# Designing a minibinder for phage phi80 repressor CI

The target is repressor protein CI from Enterobacteria phage phi80.

Target sequence: SSISERIKFLLAREGLKQRDLAEALSTSPQTVNNWIKRDALSREAAQQISEKFGYSLDWLLNGEGSPKKDLESNIPPESEWGTVDAWDKNTPLPDDEVEVPFLKDIEFACGDGRVHDEDHNGFKLRFSKATLRRVGANSDGSGVLCFPASGDSMEPVIPDGATVAVDTGNKRVIDGELYAINQGDLKRIKQLYRKPGGKILIRSINRDYDDEEADEADVEIIGFVFWYSVLRYRR

Starting binder: MRAYLYITDDGERLPVEVSVSDDGTTRITFPDGDEPEIRFLDVPPPTSVSELISHLEAALGRFLKARIKEWKERRR

In silico complex, binder last:
């Protein structure tokens, strides 16, 4: 890592803004910003940081060894850290992963919900084959679709705009599980329960929505929801 | 689970600390002071650092690419 990267790492770990570090070291925020922008740190500044916050001088200056001197922190040397590769559509697909389609523009543009074999958006998600096997989906990704959740009926569990993954090959209702269904022109995520007389109870997690009941034959199930993700920022 | 990782793109590296709680909540601490909380609900938590890496790449690759691109632009 670079000096700039190491300073940013320690700021994040200590819960400090640049101005907070400057105050602790009795210097200006401009000076701290310059260390980051210029990728440069004097030995004197590094020594102050080391003394005040317990980071290794060798690590601050050269990226060598464990970041902190405090044995209780137990941060391994950077050479032992793992790597996560960012990717885009041009990145080769690893052998242990598959791509699945994300249905964004067709669902919004048409309003009728027609699903095409081609990915018109150019956007896909990747799943490990191991994950798909664990959830009972085809490990080659066939039958798996992703789309954004719409509405607030599944809050606080699935907020509006979360991404969901659906196994379209799995439409058998198991009580209490989540399914993607068509309700008119809209796709919804609901809990489903089987009831006597061939009925299905359709439940929203959000308590502001009433339960619905429909004949099983009238419920158009897209598939079983096995995964979803939400990005939230803590500020 | 707690892991120390590099997010990499095209030769650039961004050091992060990642924690996964028992409820499947993943917290990533970025160097710029942002601390997004990324939640993987209804997916079993990873049992190894290797599995965690696979989950992050699969689900978040484009997000991670955007973060590294933003960091690169600040360094120009």
């Amino acid at each position: 890592s670079s000096i700039s990267e190491r300073i940013k790492f320690l700021l994040a770990r200590e819960g400090l803004k640049q101005r907070d570090l400057a105050e602790a070291l009795s210097t200006s925020p401009q000076t701290v910003n310059n260390w980051i922008k210029r990728d440069a740190l004097s030995r004197e500044a590094a020594q102050q940081i080391s003394e005040k916050f317990g980071y290794s001088l060798d690590w601050l200056l050269n990226g060598e060894g464990s970041p902190k001197k405090d044995l209780e922190s137990n941060i391994p040397p950077e050479s032992e850290w793992g790597t996560v590769d960012a990717w885009d559509k041009n990145t080769p697909l690893p052998d242990d992963e598959v791509e699945v389609p994300f249905l964004k523009d067709i669902e919004f543009a048409c309003g009728d919900g027609r699903v095409h074999d081609e990915d018109h958006n150019g956007f896909k998600l990747r799943f490990s084959k191991a994950t798909l096997r664990r959830v009972g989906a085809n490990s080659d990704g066939s039958g798996v679709l992703c789309f954004p959740a719409s509405g607030d009926s599944m809050e606080p569990v699935i907020p509006d705009g979360a991404t969901v993954a659906v196994d379209t090959g799995n439409k058998r209702v198991i009580d209490g599980e989540l399914y993607a269904i068509n309700q008119g022109d809209l796709k919804r995520i609901k809990q489903l329960y089987r009831k006597p007389g061939g009925k299905i109870l359709i439940r929203s997690i959000n308590r502001d929505y009433d339960d619905e009941e429909a004949d099983e034959a009238d419920v158009e199930i897209i598939g079983f929801v096995f995964w979803y993700s939400v990005l939230r920022y803590r500020r | 689970m707690r892991a120390y990782l590099y997010i990499t793109d095209d030769g650039e590296r961004l050091p992060v600390e990642v924690s996964v709680s028992d409820d499947g909540t993943t917290r990533i601490t970025f160097p710029d002071g942002d601390e997004p909380e990324i939640r993987f609900l209804d997916v079993p938590p990873p049992t190894s650092v290797s599995e965690l890496i696979s989950h992050l790449e699969a689900a978040l690759g484009r997000f991670l690419k955007a973060r590294i691109k933003e960091w690169k632009e600040r360094r120009r």

None of these binders has been made or tested, so every structure and binding effect here is a prediction.

## The binder's strands and the loop at 42–44

Trial 1. What does Y6R/R39H do to two binder strands that pair with the target's backbone?

Result: It scores level with the starting design, which remains the incumbent, or running best. R6 trades tyrosine's hydrogen bond to target E78 for a salt bridge and a bond to its backbone. H39 lies against target Y228 and V230, moving its backbone pairing from V230 to S229.

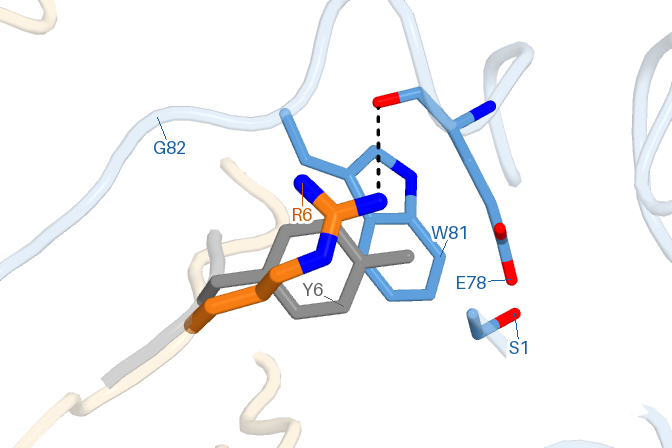
Y6R near target E78 and W81, with the old side chain gray, the new one orange and target residues blue. In every panel, a dashed line is a polar contact in that particular model; the text counts only contacts that most of the models share.

Trial 2. How does the loop mutation P44D fare?

Result: The modelled interaction is essentially unchanged. Proline rests against target R134, whereas aspartate only grazes it, despite their opposite charges.

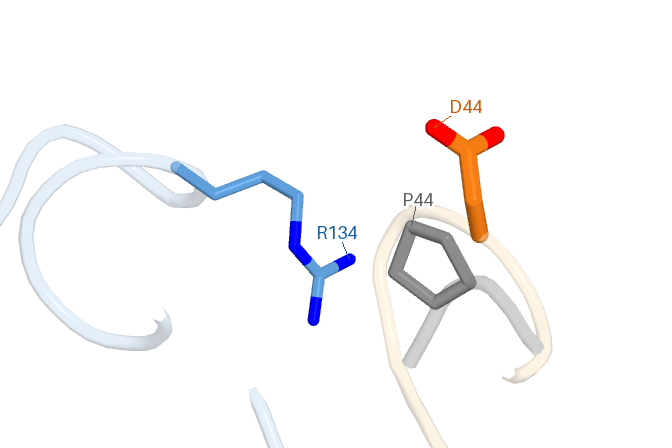
P44D beside target R134.

Trial 3. What if a second-strand mutation joins it, giving R13E/P44D?

Result: The pair scores below the incumbent. No reliable bound arrangement emerges, so new contacts cannot be read. P44D alone is neutral, casting suspicion on R13E, which may put a repelling charge near target E5.

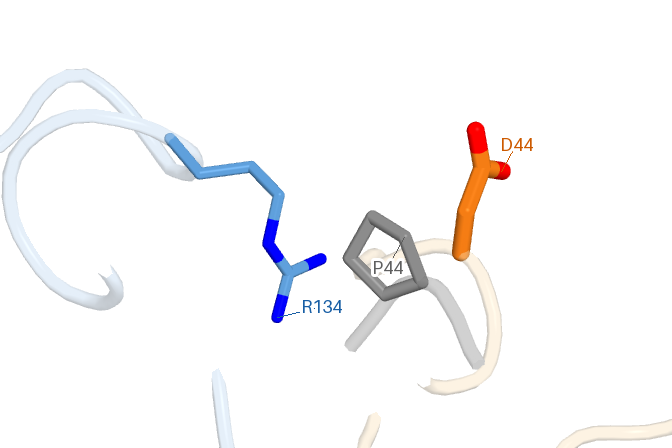
P44D, one of the two mutations, with target R134.

## The helices and their neighbors

Trial 4. What comes of D42N/S54R/F63P, spanning the loop and both helices?

Result: It roughly ties. Previously marginal, position 42 now hydrogen-bonds to target S229 and position 54 forms a salt bridge with target E97. Position 63 leaves target L231 and Y233 for W87. The binder shifts and loses first-strand contacts with target G82 and V84, perhaps cancelling the gains.

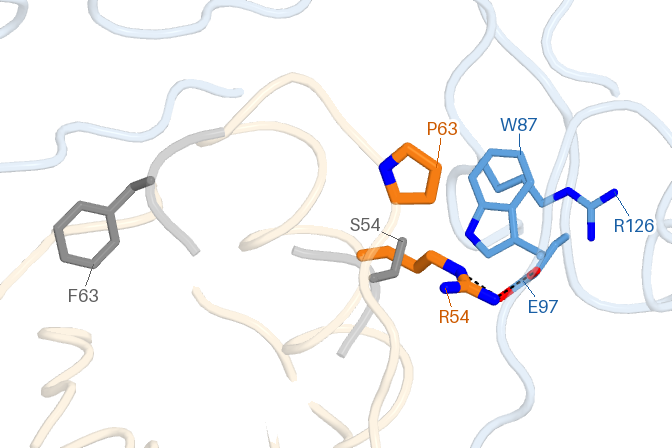
S54R and F63P with target W87, E97 and R126, the old binder overlaid on the new pose.

Trial 5. How does Y6F/F40L/A58P affect two strands and the first helix?

Result: The modelled interaction gets slightly stronger, and all three mutations carry forward. F6 loses the hydrogen bond to target E78 but keeps its ring against E78 and W81. L40 touches target T131 as well as W227. P58 stays against target F127 but loses alanine's backbone bond with R126. The binder also shifts, and no single mutation can be credited.

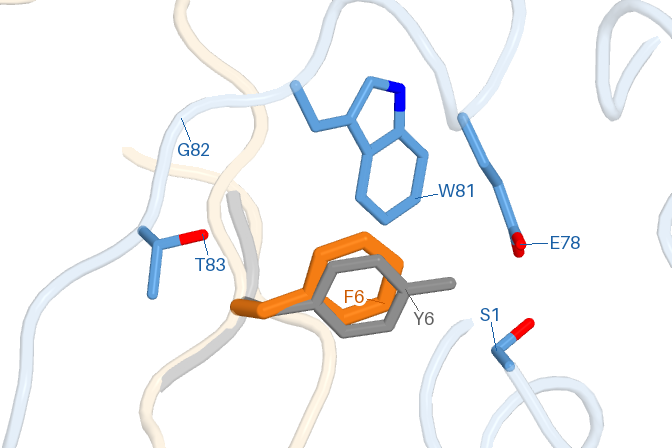
Y6F among target S1, E78 and W81.

Trial 6. What does P44E do in the loop before the first helix?

Result: The design scores about the same as the new incumbent. Proline has no steady partner here, while glutamate forms a salt bridge with target R134. The binder moves, however, and its Y4 loses a hydrogen bond to target R13, a possible offset.

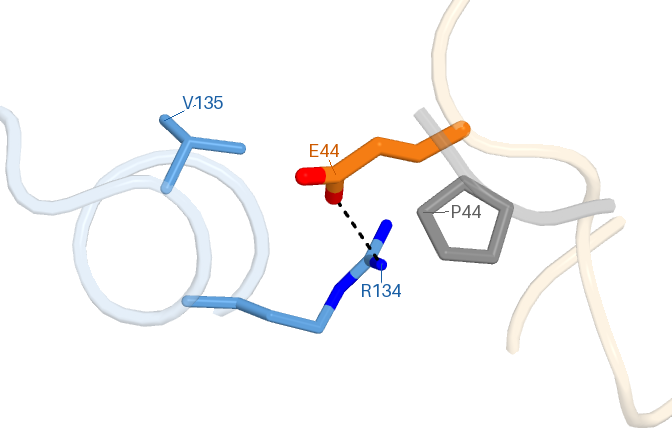
P44E with target R134 and V135, the old binder overlaid on the new pose.

Trial 7. Does H55R in the first helix matter?

Result: Predicted binding hardly changes. A hydrogen bond to target R134 gives way to two neighboring positive charges. The local contacts do not explain why this is tolerated.

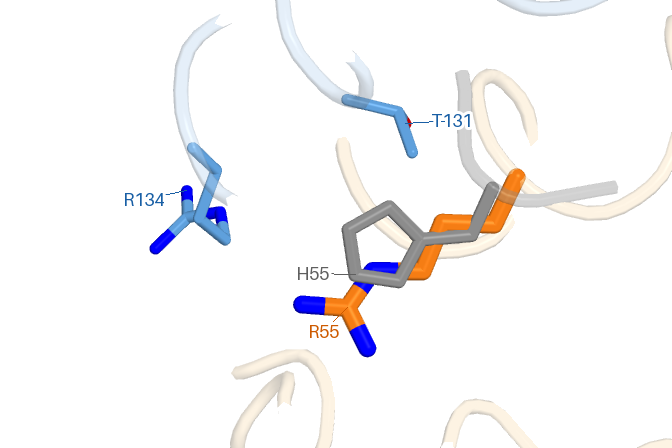
H55R near target T131 and R134.

Trial 8. What about H55Y/G61M, which also alters the loop between the helices?

Result: It comes out about even. Tyrosine preserves the hydrogen bond to target R134, and methionine lies against target V84, A86 and W87, where glycine offers little. First-strand losses, including binder T8 against target T83, may balance this.

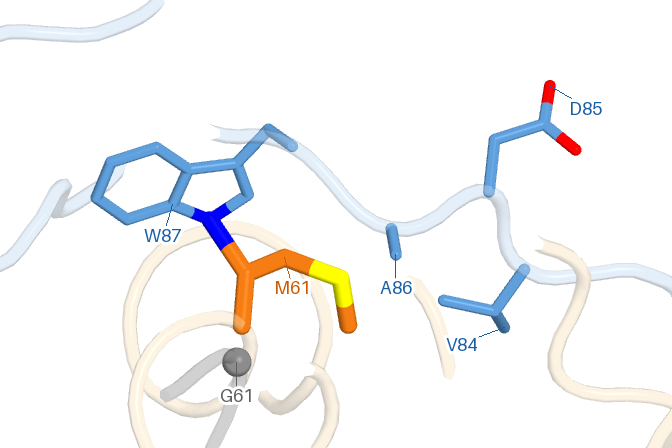
G61M beside target V84, A86 and W87.

Trial 9. How does G33D/L40M/P58Y fare across the fourth strand and first helix?

Result: The modelled interaction holds steady in a shifted arrangement. The backbone of D33 bonds to target K17, position 40 leaves target T131 and W227 for L231, and position 58 leaves target F127 for F102, F123 and L125. The new partners seem no better than the old.

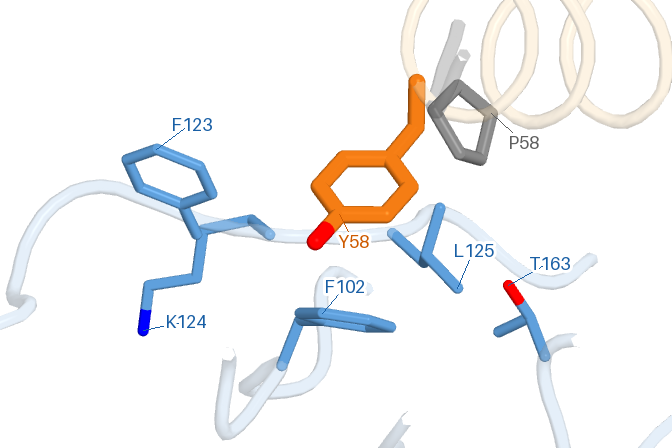
P58Y with target F102, F123 and L125, the old binder overlaid on the new pose.

## Around target W81 and W87

Trial 10. What follows from F6Q/R13N on the first two strands?

Result: The modelled interaction gets weaker. Q6 keeps its backbone pairing and its contact with target W81 but loses S1 and E78. N13 hydrogen-bonds to target E5, which arginine only brushes. Losing the ring, the positive charge or both could be responsible.

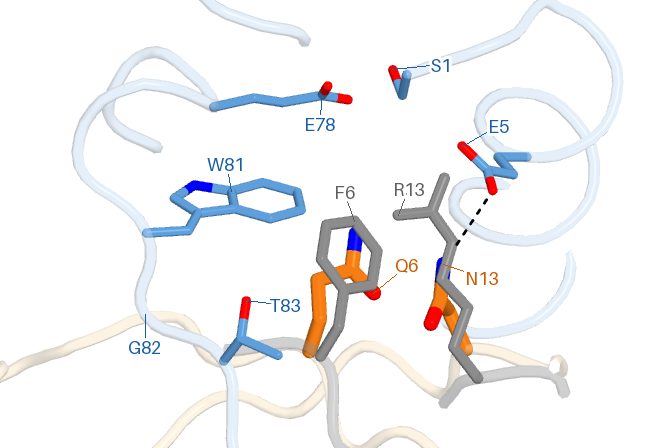
F6Q and R13N with target S1, E5, E78 and W81.

Trial 11. What happens when P15R/P36V replaces two strand prolines?

Result: The design scores roughly level. R15 keeps target W81 but loses E5 and F9, while V36 all but leaves target L231. A new salt bridge from binder R13 to target E78 may compensate.

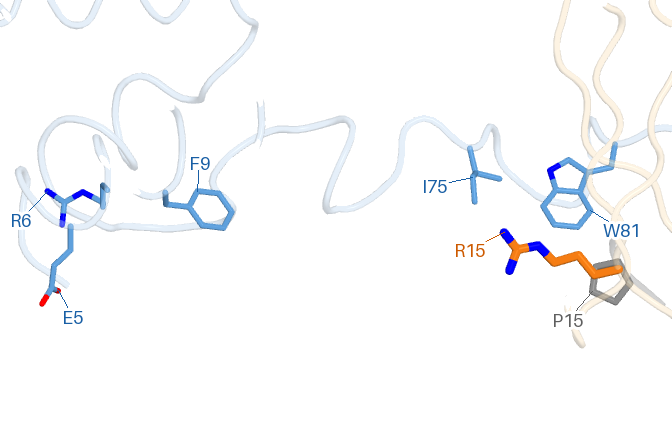
P15R near target E5, F9 and W81.

Trial 12. What does the charge reversal E57R do in the first helix?

Result: It scores above the incumbent and replaces it. Glutamate touches target V84; arginine instead lies along target W87 and forms a salt bridge with E97, keeping the backbone bond to W87. This lone mutation earns the credit, probably because a long, positive side chain suits an aromatic ring with acidic neighbors.

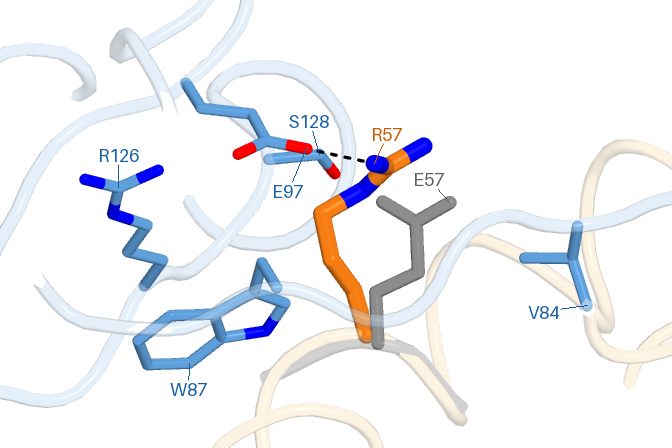
E57R among target V84, W87 and E97.

## The strand edges and the patch at target W227

Trial 13. How does I38L/P58M, a pair of nonpolar swaps, turn out?

Result: Predicted binding stays about the same. The binder shifts, and position 38 moves from target W227 and S229 to L231 and Y233. Methionine retains proline's contacts with target F127 and W227.

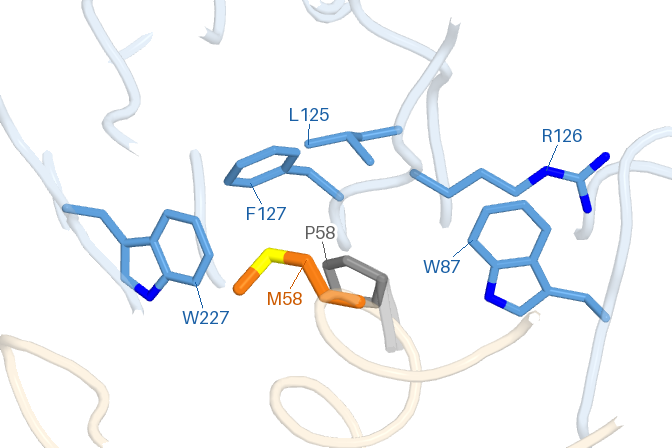
P58M beside target F127 and W227.

Trial 14. What is the effect of F6L/R13Y/P31V?

Result: This design scores below the incumbent. L6 keeps its backbone pairing but exchanges target S1, E78 and W81 for F9. Y13 settles against target E5 and K8, while V31 loses proline's hold on target K8 and A12. Binder Y4 also leaves target I75, P76 and W81, so disrupted aromatic packing is a plausible cause.

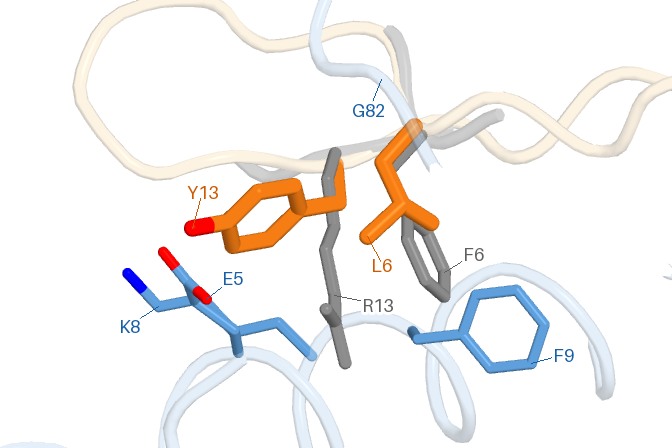
F6L and R13Y with target E5, K8 and F9, the old binder overlaid on the new pose.

Trial 15. What does P36L/I38A do on the fourth strand?

Result: The modelled interaction gets much stronger, and both mutations are kept. Their partners are unchanged: target L231 for position 36, and target W227 and S229 for 38. Nearby, binder D34 bonds to the backbone of target R234, L40 reaches target V135, and H55 trades its bond to target R134 for one from its own backbone to W227. Removing a proline and trimming a bulky side chain may let the strand seat better, though neither mutation is tested alone.

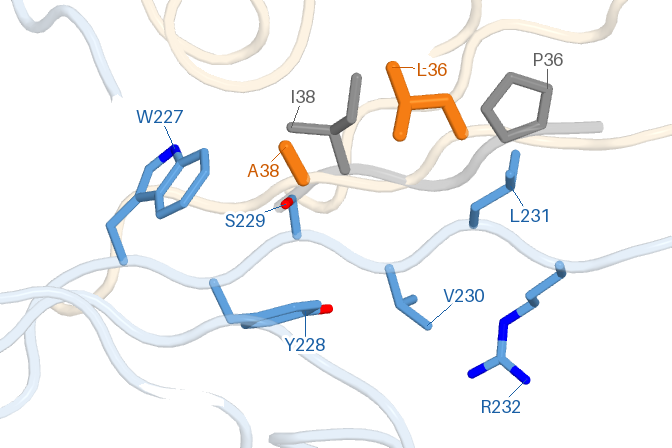
P36L and I38A along target W227, S229 and L231.

Trial 16. And what of D34S/P58A?

Result: The modelled interaction weakens. S34 still touches target Y233 but loses the bond to R234. A58 keeps target F127 and W227 but loses L125 and R126. Binder L36, A38 and L40 also shed contacts, suggesting that the pair loosens the fourth strand.

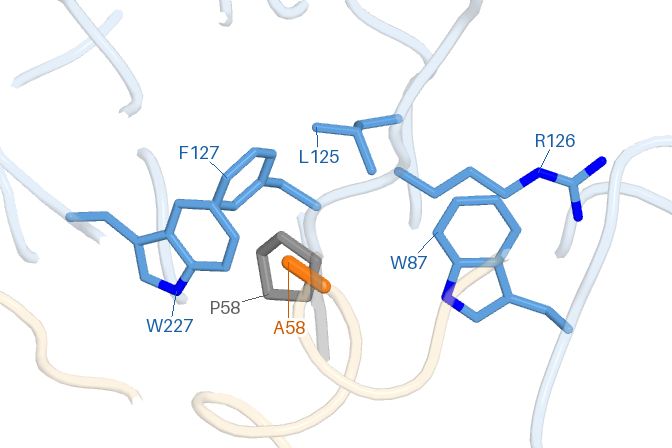
P58A with target L125, R126, F127 and W227.

## The whole interface

The best design comes from trial 15. It carries Y6F/P36L/I38A/F40L/E57R/A58P and scores far above the start, with a confidently predicted interface.

Final binder: MRAYLFITDDGERLPVEVSVSDDGTTRITFPDGDELEARLLDVPPPTSVSELISHLRPALGRFLKARIKEWKERRR

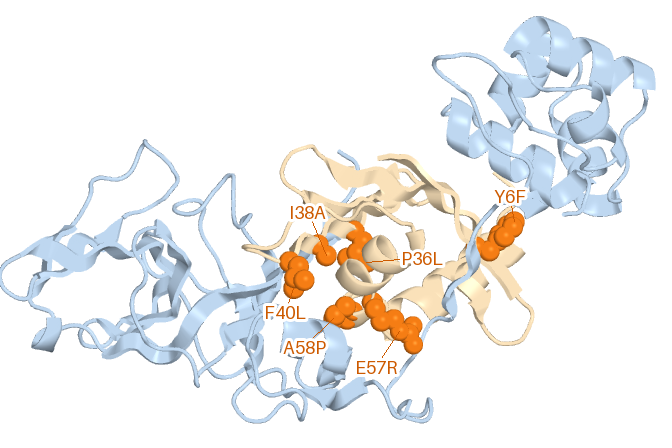
The final complex, with the target pale blue, the binder pale orange and side chains that differ from the start as orange spheres.

The predictions favor a binder that pairs backbones with two target stretches. Binder positions 4, 6 and 8 follow target G82 to A86, with aromatic rings at 4 and 6 against W81. Binder positions 35 to 41 follow target R232 back to F226, and the favored combination is leucine at 36, small alanine at 38 and leucine at 40, with aspartate just before them at 34. In the first helix, the predictions favor arginine at 57 for target W87 and E97, and proline at 58 against target F127 and W227, although designs with methionine or tyrosine there score comparably.

The predictions argue against removing the ring at binder position 6, replacing arginine at 13, or combining D34S with P58A, though each warning rests on mutations made together. They show no gain from placing an acid at binder position 44 opposite target R134, even when a salt bridge forms.